Q: One arginine stands out at this site: a long, positively charged side chain on a helix that also carries leucines. Which proteins are we discussing?

A: The target is an HTH arsR-type domain-containing protein from a Euryarchaeota archaeon; such domains typically bind DNA. The binder is a 65-residue minibinder. Everything said here about structure or binding is computed, not measured.

Target sequence: MASRTALDHPTRRRIHQRVLLLPGDHYRSITKALKLSEGAARHHLRILVRSRLLYEERVDGRLRYYPRGTPSAERLRKLFQKHWKYRSLRYRVLLAVRTLREARPATIASFLDVSRQLAAYHLSRLAATGKLRVVGGKYLPP
Starting binder: MKELEKEFKKAKTRKEVEKLMEKVFFEFFKVIDKILDSGSKEDNKELDELMELLIRLSQKYVELN

Backbone model:
Amino acid sequence: MASRTALDHPTRRRIHQRVLLLPGDHYRSITKALKLSEGAARHHLRILVRSRLLYEERVDGRLRYYPRGTPSAERLRKLFQKHWKYRSLRYRVLLAVRTLREARPATIASFLDVSRQLAAYHLSRLAATGKLRVVGGKYLPP
Amino acid sequence: MKELEKEFKKAKTRKEVEKLMEKVFFEFFKVIDKILDSGSKEDNKELDELMELLIRLSQKYVELN
């Protein structure tokens, strides 16, 4: 199956981008972060796996998703842990918005596993300094 | 970005694509730092281009078998 056809759909593109930047994300985390119904998430993930853009693996009792074309899951986790763990929350909020292309504070809070208040604070600071813009309660690239 | 695009065109194996993907991730993280510091229009454009390159690398990996 041609991989470019699978990514023509906006929702599948968002899922793919999330997994690129958070390899090993599990089904429930993806659905919550992107505000997808269970049926929609299952449908799109199945297509992405059949298209060979992602692969799935059961780890710690959860079905987790990894992008094909990246280093091994272990190596990629070490790469992200180095840059992710020691980076400021504001860095991680900016990264999350640029990954998702747009986000509400609740989405960022879920994506980063932080309180909505803390996510909203950093989103507002990024917007105030021109790093993001705000349209209809959503934060977007400038 | 011109150097990375040249490397993209040269990559012929899955291993080469994997190595390039890691390099592009490092550059992506650096540009986020630049945007937090000064945030030029050029830095924002470079970030978008790096994200597109990551997607293209993922597609190329699948196409190489």

Q: So the arginine is target R98, near L94 and L95. What does the starting binder do there?

A: Its modelled placement is too uncertain to say. It is the first incumbent, and each trial alters the incumbent of the moment.

Q: Trial 1 combines M21Y on binder helix 2 with Q59I and V62S on helix 3. No old contacts can be read. Is predicted complex formation favoured or disfavoured?

A: Neither; it is predicted to be unaffected, and the incumbent stays. The new side chains have no readable contacts either, so nothing explains the result residue by residue.

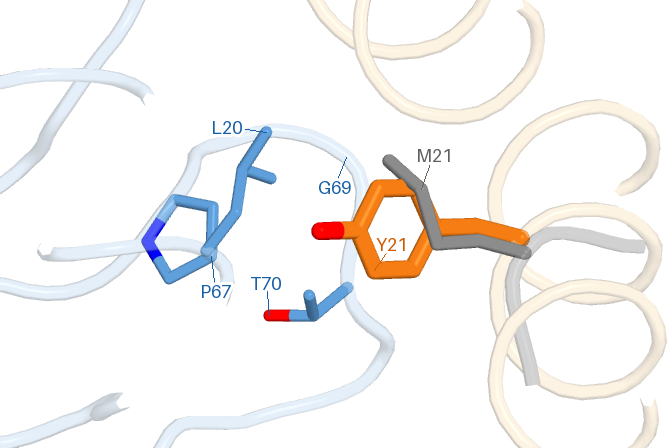
Close-up of M21Y with target L20, P67, G69 and T70; the old side chain is gray, the new one orange and the target blue. The close-ups each come from a single predicted structure, whose polar contacts are dashed; the discussion ignores those that don't recur across predictions.

Q: Trial 2 pairs M21Y with F29P, both on helix 2. The old contacts are still unreadable. Would you expect the pair to help the binder engage the target?

A: Yes, it is predicted to help, and both mutations are carried forward. The placement is now readable: the Y21 side chain hydrogen-bonds to the backbone of target L20 and rests against T70, while P29 lies against H83 and R87. Tyrosine probably suits this spot because it offers both an aromatic face and a polar hydroxyl. The pair shares the credit.

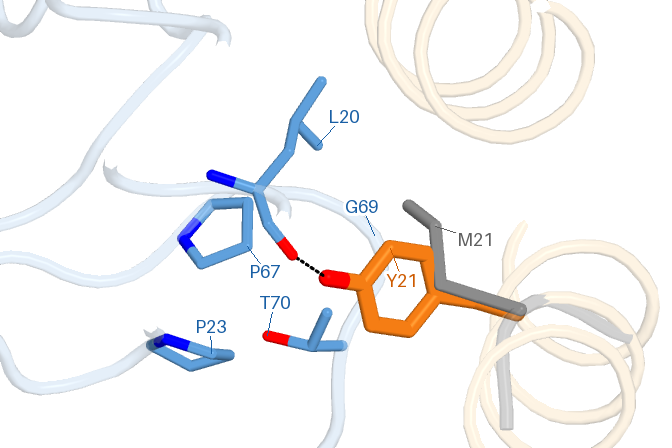
Close-up of M21Y with target L20, P23, P67, G69 and T70.

Q: Trial 3 is N44D, at the start of helix 3. N44 hydrogen-bonds to R98 through both side chain and backbone, and touches R98 and P142. Rate it: helps, hurts or neutral?

A: Hurts, by prediction, so N44 stays. The placement becomes too uncertain to read D44's contacts. A negative charge near R98 sounds attractive, so simple charge matching doesn't explain this.

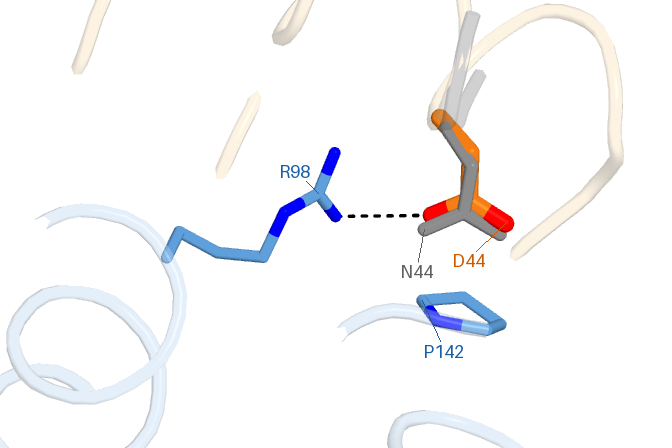
Close-up of N44D with target R98 and P142.

Q: Trial 4 is F26E on helix 2, where F26 packs against target L79. Is it likely to strengthen binding?

A: No, it is probably neutral, and the incumbent stays. E26 only grazes L79, as expected when a charged group replaces a greasy ring. The model seems to tolerate that loss here.

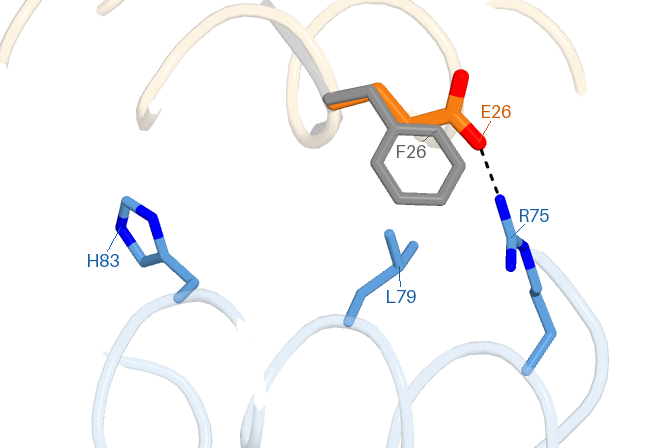
Close-up of F26E with target R75, L79 and H83.

Q: Trial 5 makes four mutations: E22I and S38Y on helix 2, D48E and L54W on helix 3. E22 forms a salt bridge with R75 and touches L79; S38 lightly touches K131; D48 forms a salt bridge with R98; L54 packs against target L20. Is predicted complex formation favoured or disfavoured?

A: Strongly disfavoured, and none is kept. No new contacts can be read with confidence. E22I removes a charge that pairs with R75, which may contribute, but the trial can't separate the four.

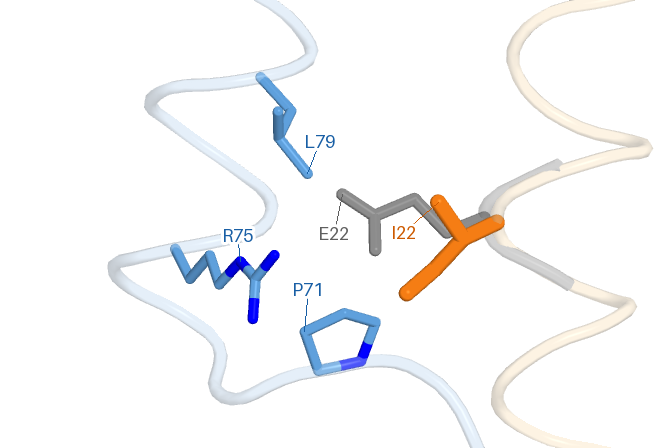
Close-up of E22I with target P71, R75 and L79.

Q: Trial 6 joins I32V on helix 2 to N44D and V62S on helix 3. I32 packs against Y91 and L95, N44 holds R98 and touches P142, and V62 touches R52 and L53. Would you expect this set to help?

A: No, it is predicted to hinder engagement, and the incumbent stays. V32 keeps Y91 but loses L95; S62 keeps only R52; F25 moves from H83 to F80. D44 does form a salt bridge with R98, yet the design still ranks worse. That one contact evidently isn't enough, though the loss can't be pinned on a single mutation.

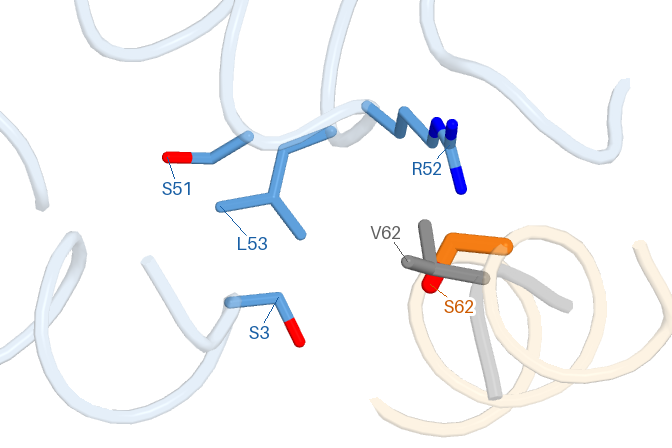
Close-up of V62S with target S3, S51, R52 and L53.

Q: Trial 7 is R14E with D33I, both on helix 2. R14 sits near R52, positive beside positive; D33 forms a salt bridge with R87. Rate the pair: helps, hurts or neutral?

A: Hurts, and badly, by prediction; the incumbent stays. Neither new residue has a readable contact. Isoleucine can't replace D33's charge opposite R87, a plausible part of the loss, but R14E changes too.

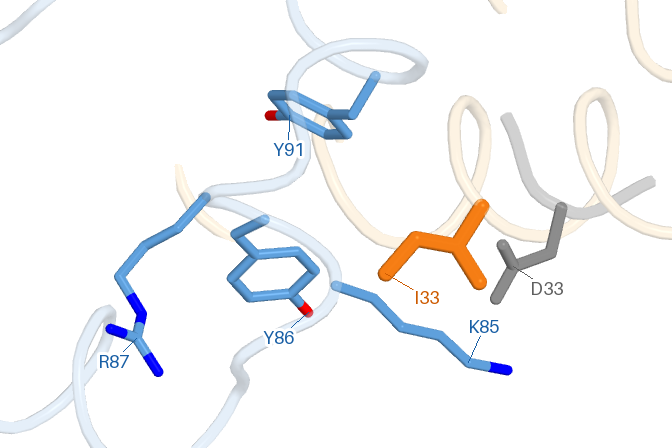
Close-up of D33I with target K85, Y86, R87 and Y91.

Q: Trial 8 takes F28I on helix 2 with M51L and V62S on helix 3. F28 packs against target L21, M51 against R98 and T99, and V62 against R52 and L53. Is the trio likely to strengthen binding?

A: Yes, likely, by prediction, and all three join the incumbent. S62 now hydrogen-bonds to S3 while still touching R52, which fits serine's small, polar side chain. L51 keeps R98, and I28 lightly touches Y91 and L95. Elsewhere, the I35 backbone gains a hydrogen bond to K131, while F25 leaves H83 and P29 leaves R87. The gain belongs to the trio.

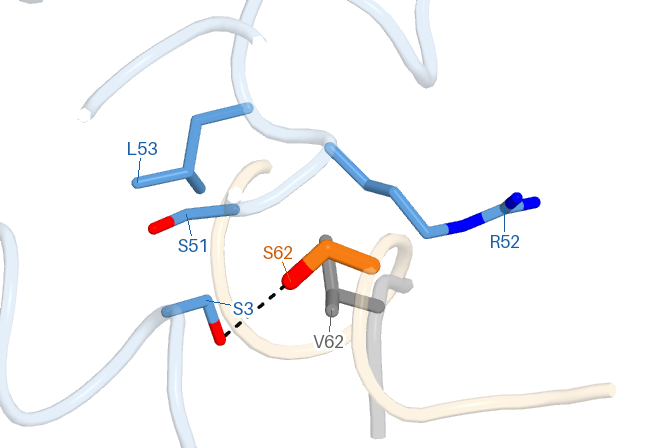
Close-up of V62S with target S3, S51, R52 and L53.

Q: Trial 9 is I32Y and I35Y on helix 2. I32 packs against Y91 and L95; I35 packs against L94 and has that backbone bond to K131. Is predicted complex formation favoured or disfavoured?

A: Strongly disfavoured, so both isoleucines stay. No new contacts can be read. Two larger, more polar side chains may simply not fit against this greasy patch.

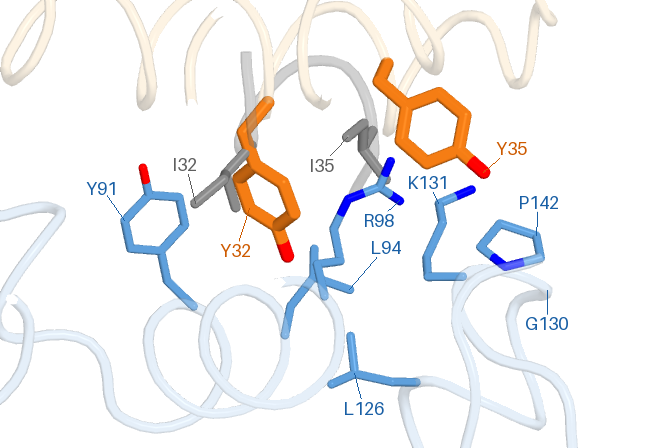
Close-up of I32Y and I35Y with target Y91, L94, R98, L126, G130, K131 and P142.

Q: Trial 10 is E22D on helix 2. E22 pairs with R75 and touches L79. Would you expect it to help?

A: No, predicted engagement seems unaffected, and E22 stays. D22 keeps the salt bridge with R75 and touches P71 instead of L79. Keeping the negative charge probably accounts for the small effect.

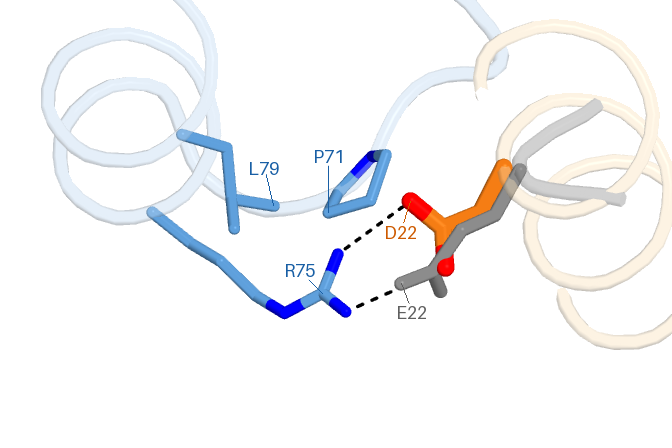
Close-up of E22D with target P71, R75 and L79.

Q: Trial 11 combines I35V and S38E on helix 2 with L54Y and Q59I on helix 3. I35 packs against L94, with its backbone bonded to K131; S38's backbone also bonds to K131; L54 barely reaches target L20; Q59 packs against L7. Rate the set: helps, hurts or neutral?

A: Helps, by prediction, and all four are carried forward. The Y54 side chain hydrogen-bonds to the backbone of target L20 and packs against that residue. V35 keeps both of I35's contacts, and I59 still packs against L7, where a greasy side chain plausibly suits a leucine. E38 only brushes K131, and N44 loses its packing on R98. The four can't be ranked separately.

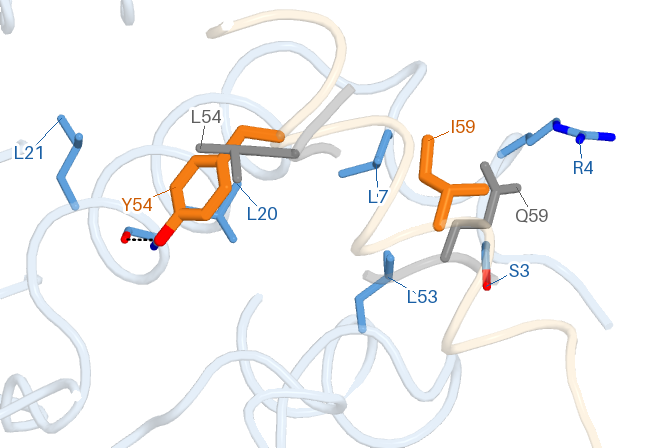
Close-up of Q59I and L54Y with target S3, R4, L7, L20, L21 and L53.

Q: Trial 12 is L47H with I59F, both on helix 3. L47 packs against R98 and I59 against L7. Is the pair likely to strengthen binding?

A: No, it probably weakens it greatly, and the incumbent stays. Neither new side chain has a readable contact. Histidine is more polar than leucine and phenylalanine is bulkier than isoleucine; either change could be at fault.

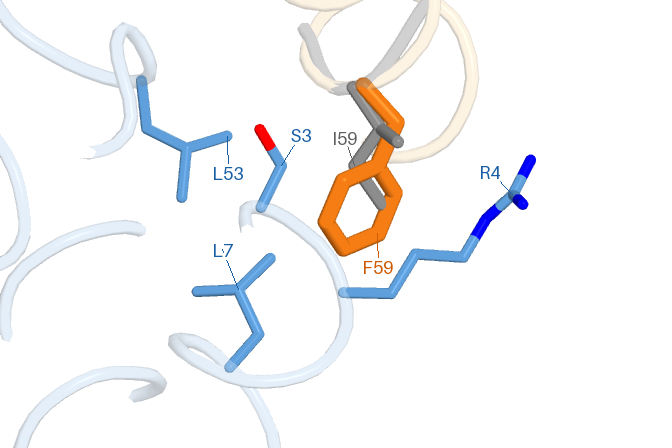
Close-up of I59F, laid onto the earlier design's pose, with target S3, R4, L7 and L53.

Q: Trial 13 is F26Y with L36Q on helix 2. F26 packs against L79; L36 packs against R90, Y91 and L94, and its backbone bonds to R90. Is predicted complex formation favoured or disfavoured?

A: Strongly disfavoured, and neither is kept. The new contacts are unreadable. Glutamine puts a polar group where leucine meets Y91 and L94, a plausible cost, though F26Y isn't ruled out.

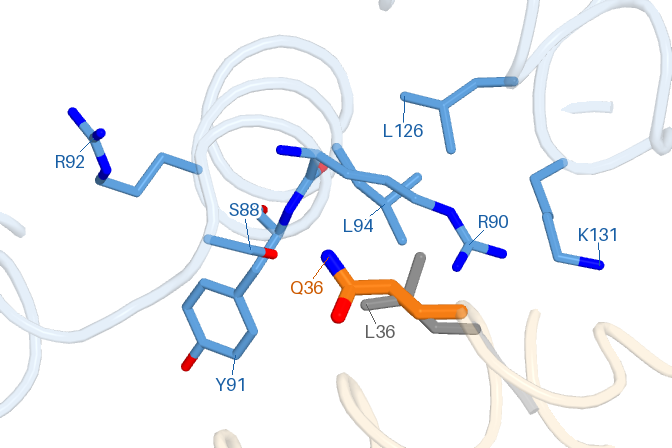
Close-up of L36Q, laid onto the earlier design's pose, with target S88, R90, Y91, R92, L94, L126 and K131.

Q: Trial 14 is I32V alone, on helix 2. I32 packs against Y91 and L95. Would you expect it to help?

A: Yes, it is predicted to help, and V32 joins the incumbent. V32 keeps Y91 and gives up L95, which I28 now packs against; F25 also reaches P23. A slimmer greasy side chain may let its neighbours settle better.

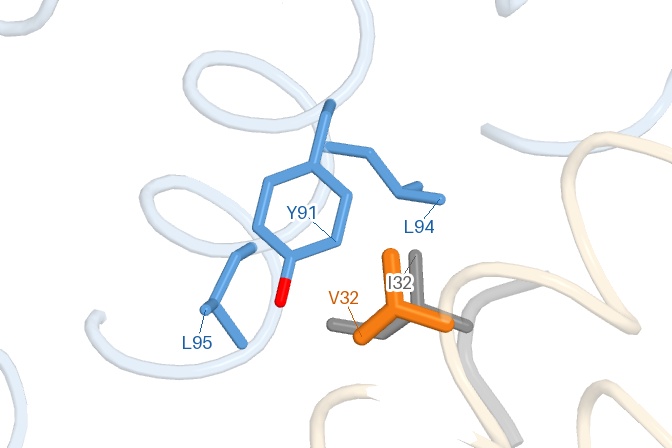
Close-up of I32V with target Y91, L94 and L95.

Q: Trial 15 is L47V on helix 3, where L47 packs against R98. Rate it: helps, hurts or neutral?

A: Hurts, severely, by prediction, so L47 stays. V47 still packs against R98, so the listed contacts don't explain the size of the drop. Valine's shorter side chain may fill the space less well.

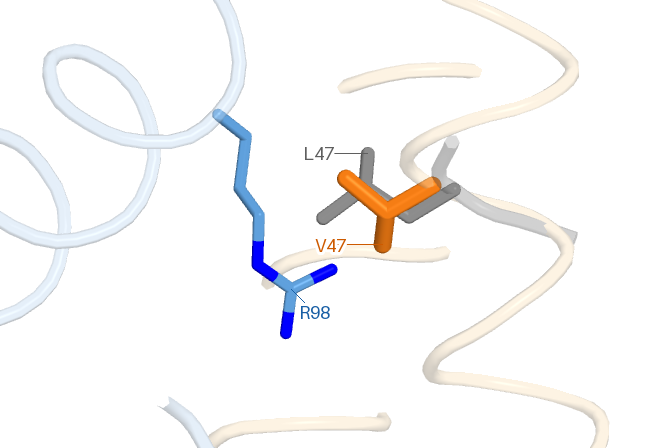
Close-up of L47V with target R98.

Q: Trial 16 puts Y21M and F25K on helix 2 with E49Q and S58H on helix 3. Y21 packs against G69 and T70, F25 against P23, and S58 hydrogen-bonds to H16; E49 has no steady contact. Is the set likely to strengthen binding?

A: No, it probably weakens it greatly, and the incumbent stays. The binder shifts: K25 lies against H83 and W84, H58 only grazes L79 and H83, and M21 finds no steady partner. E22 loses its salt bridge with R75, and F26 leaves L79. Losing Y21's aromatic ring may contribute, but four mutations share the blame.

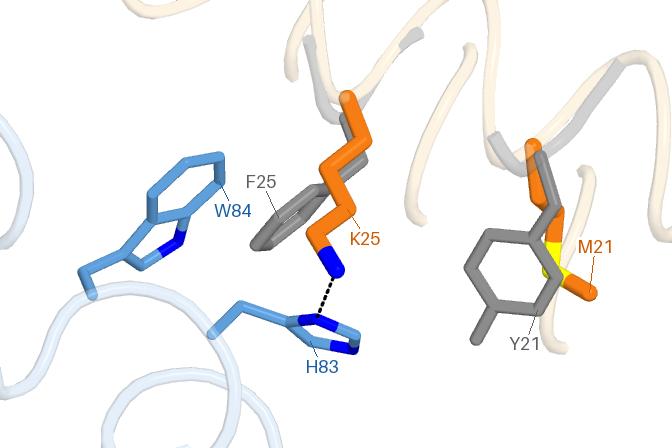
Close-up of F25K and Y21M, with the old binder laid onto the new pose, and target H83 and W84.

Q: Which design ends as the overall best?

A: The one from trial 14, predicted to be far better than the start, with a confidently modelled interface.

Final binder: MKELEKEFKKAKTRKEVEKLYEKVFFEIPKVVDKVLDEGSKEDNKELDELLELYIRLSIKYSELN

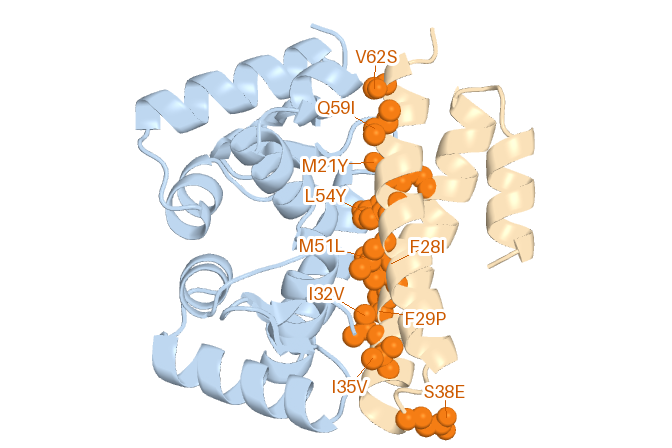
The whole final complex, with the target pale blue, the binder pale orange, and side chains that differ from the start as orange spheres.

Q: What, then, does this target want from a binder?

A: The predictions favor a greasy strip on helix 2, with V32, V35 and L36 facing Y91 and L94. Slim side chains do well there: I32V helps alone, while the double tyrosine change fares badly. On helix 3, they favor leucine at 47 against R98, since valine alone is costly, and a greasy I59 near L7, with the larger phenylalanine suspect.

Around that strip, they favor negative charges facing arginines: E22 to R75, D33 to R87, D48 to R98 and E52 to R101. At 22, aspartate does as well as glutamate. Yet position 44 favors neutral asparagine, even beside R98. Y21 and Y54 suit the edge near target L20, and S62 suits S3, though each arrives with other mutations. F26 looks less critical, since glutamate there is neutral.

The things to avoid are bulk or polarity in the greasy strip, loss of the charges facing arginines, and the assumption that one added salt bridge must improve binding.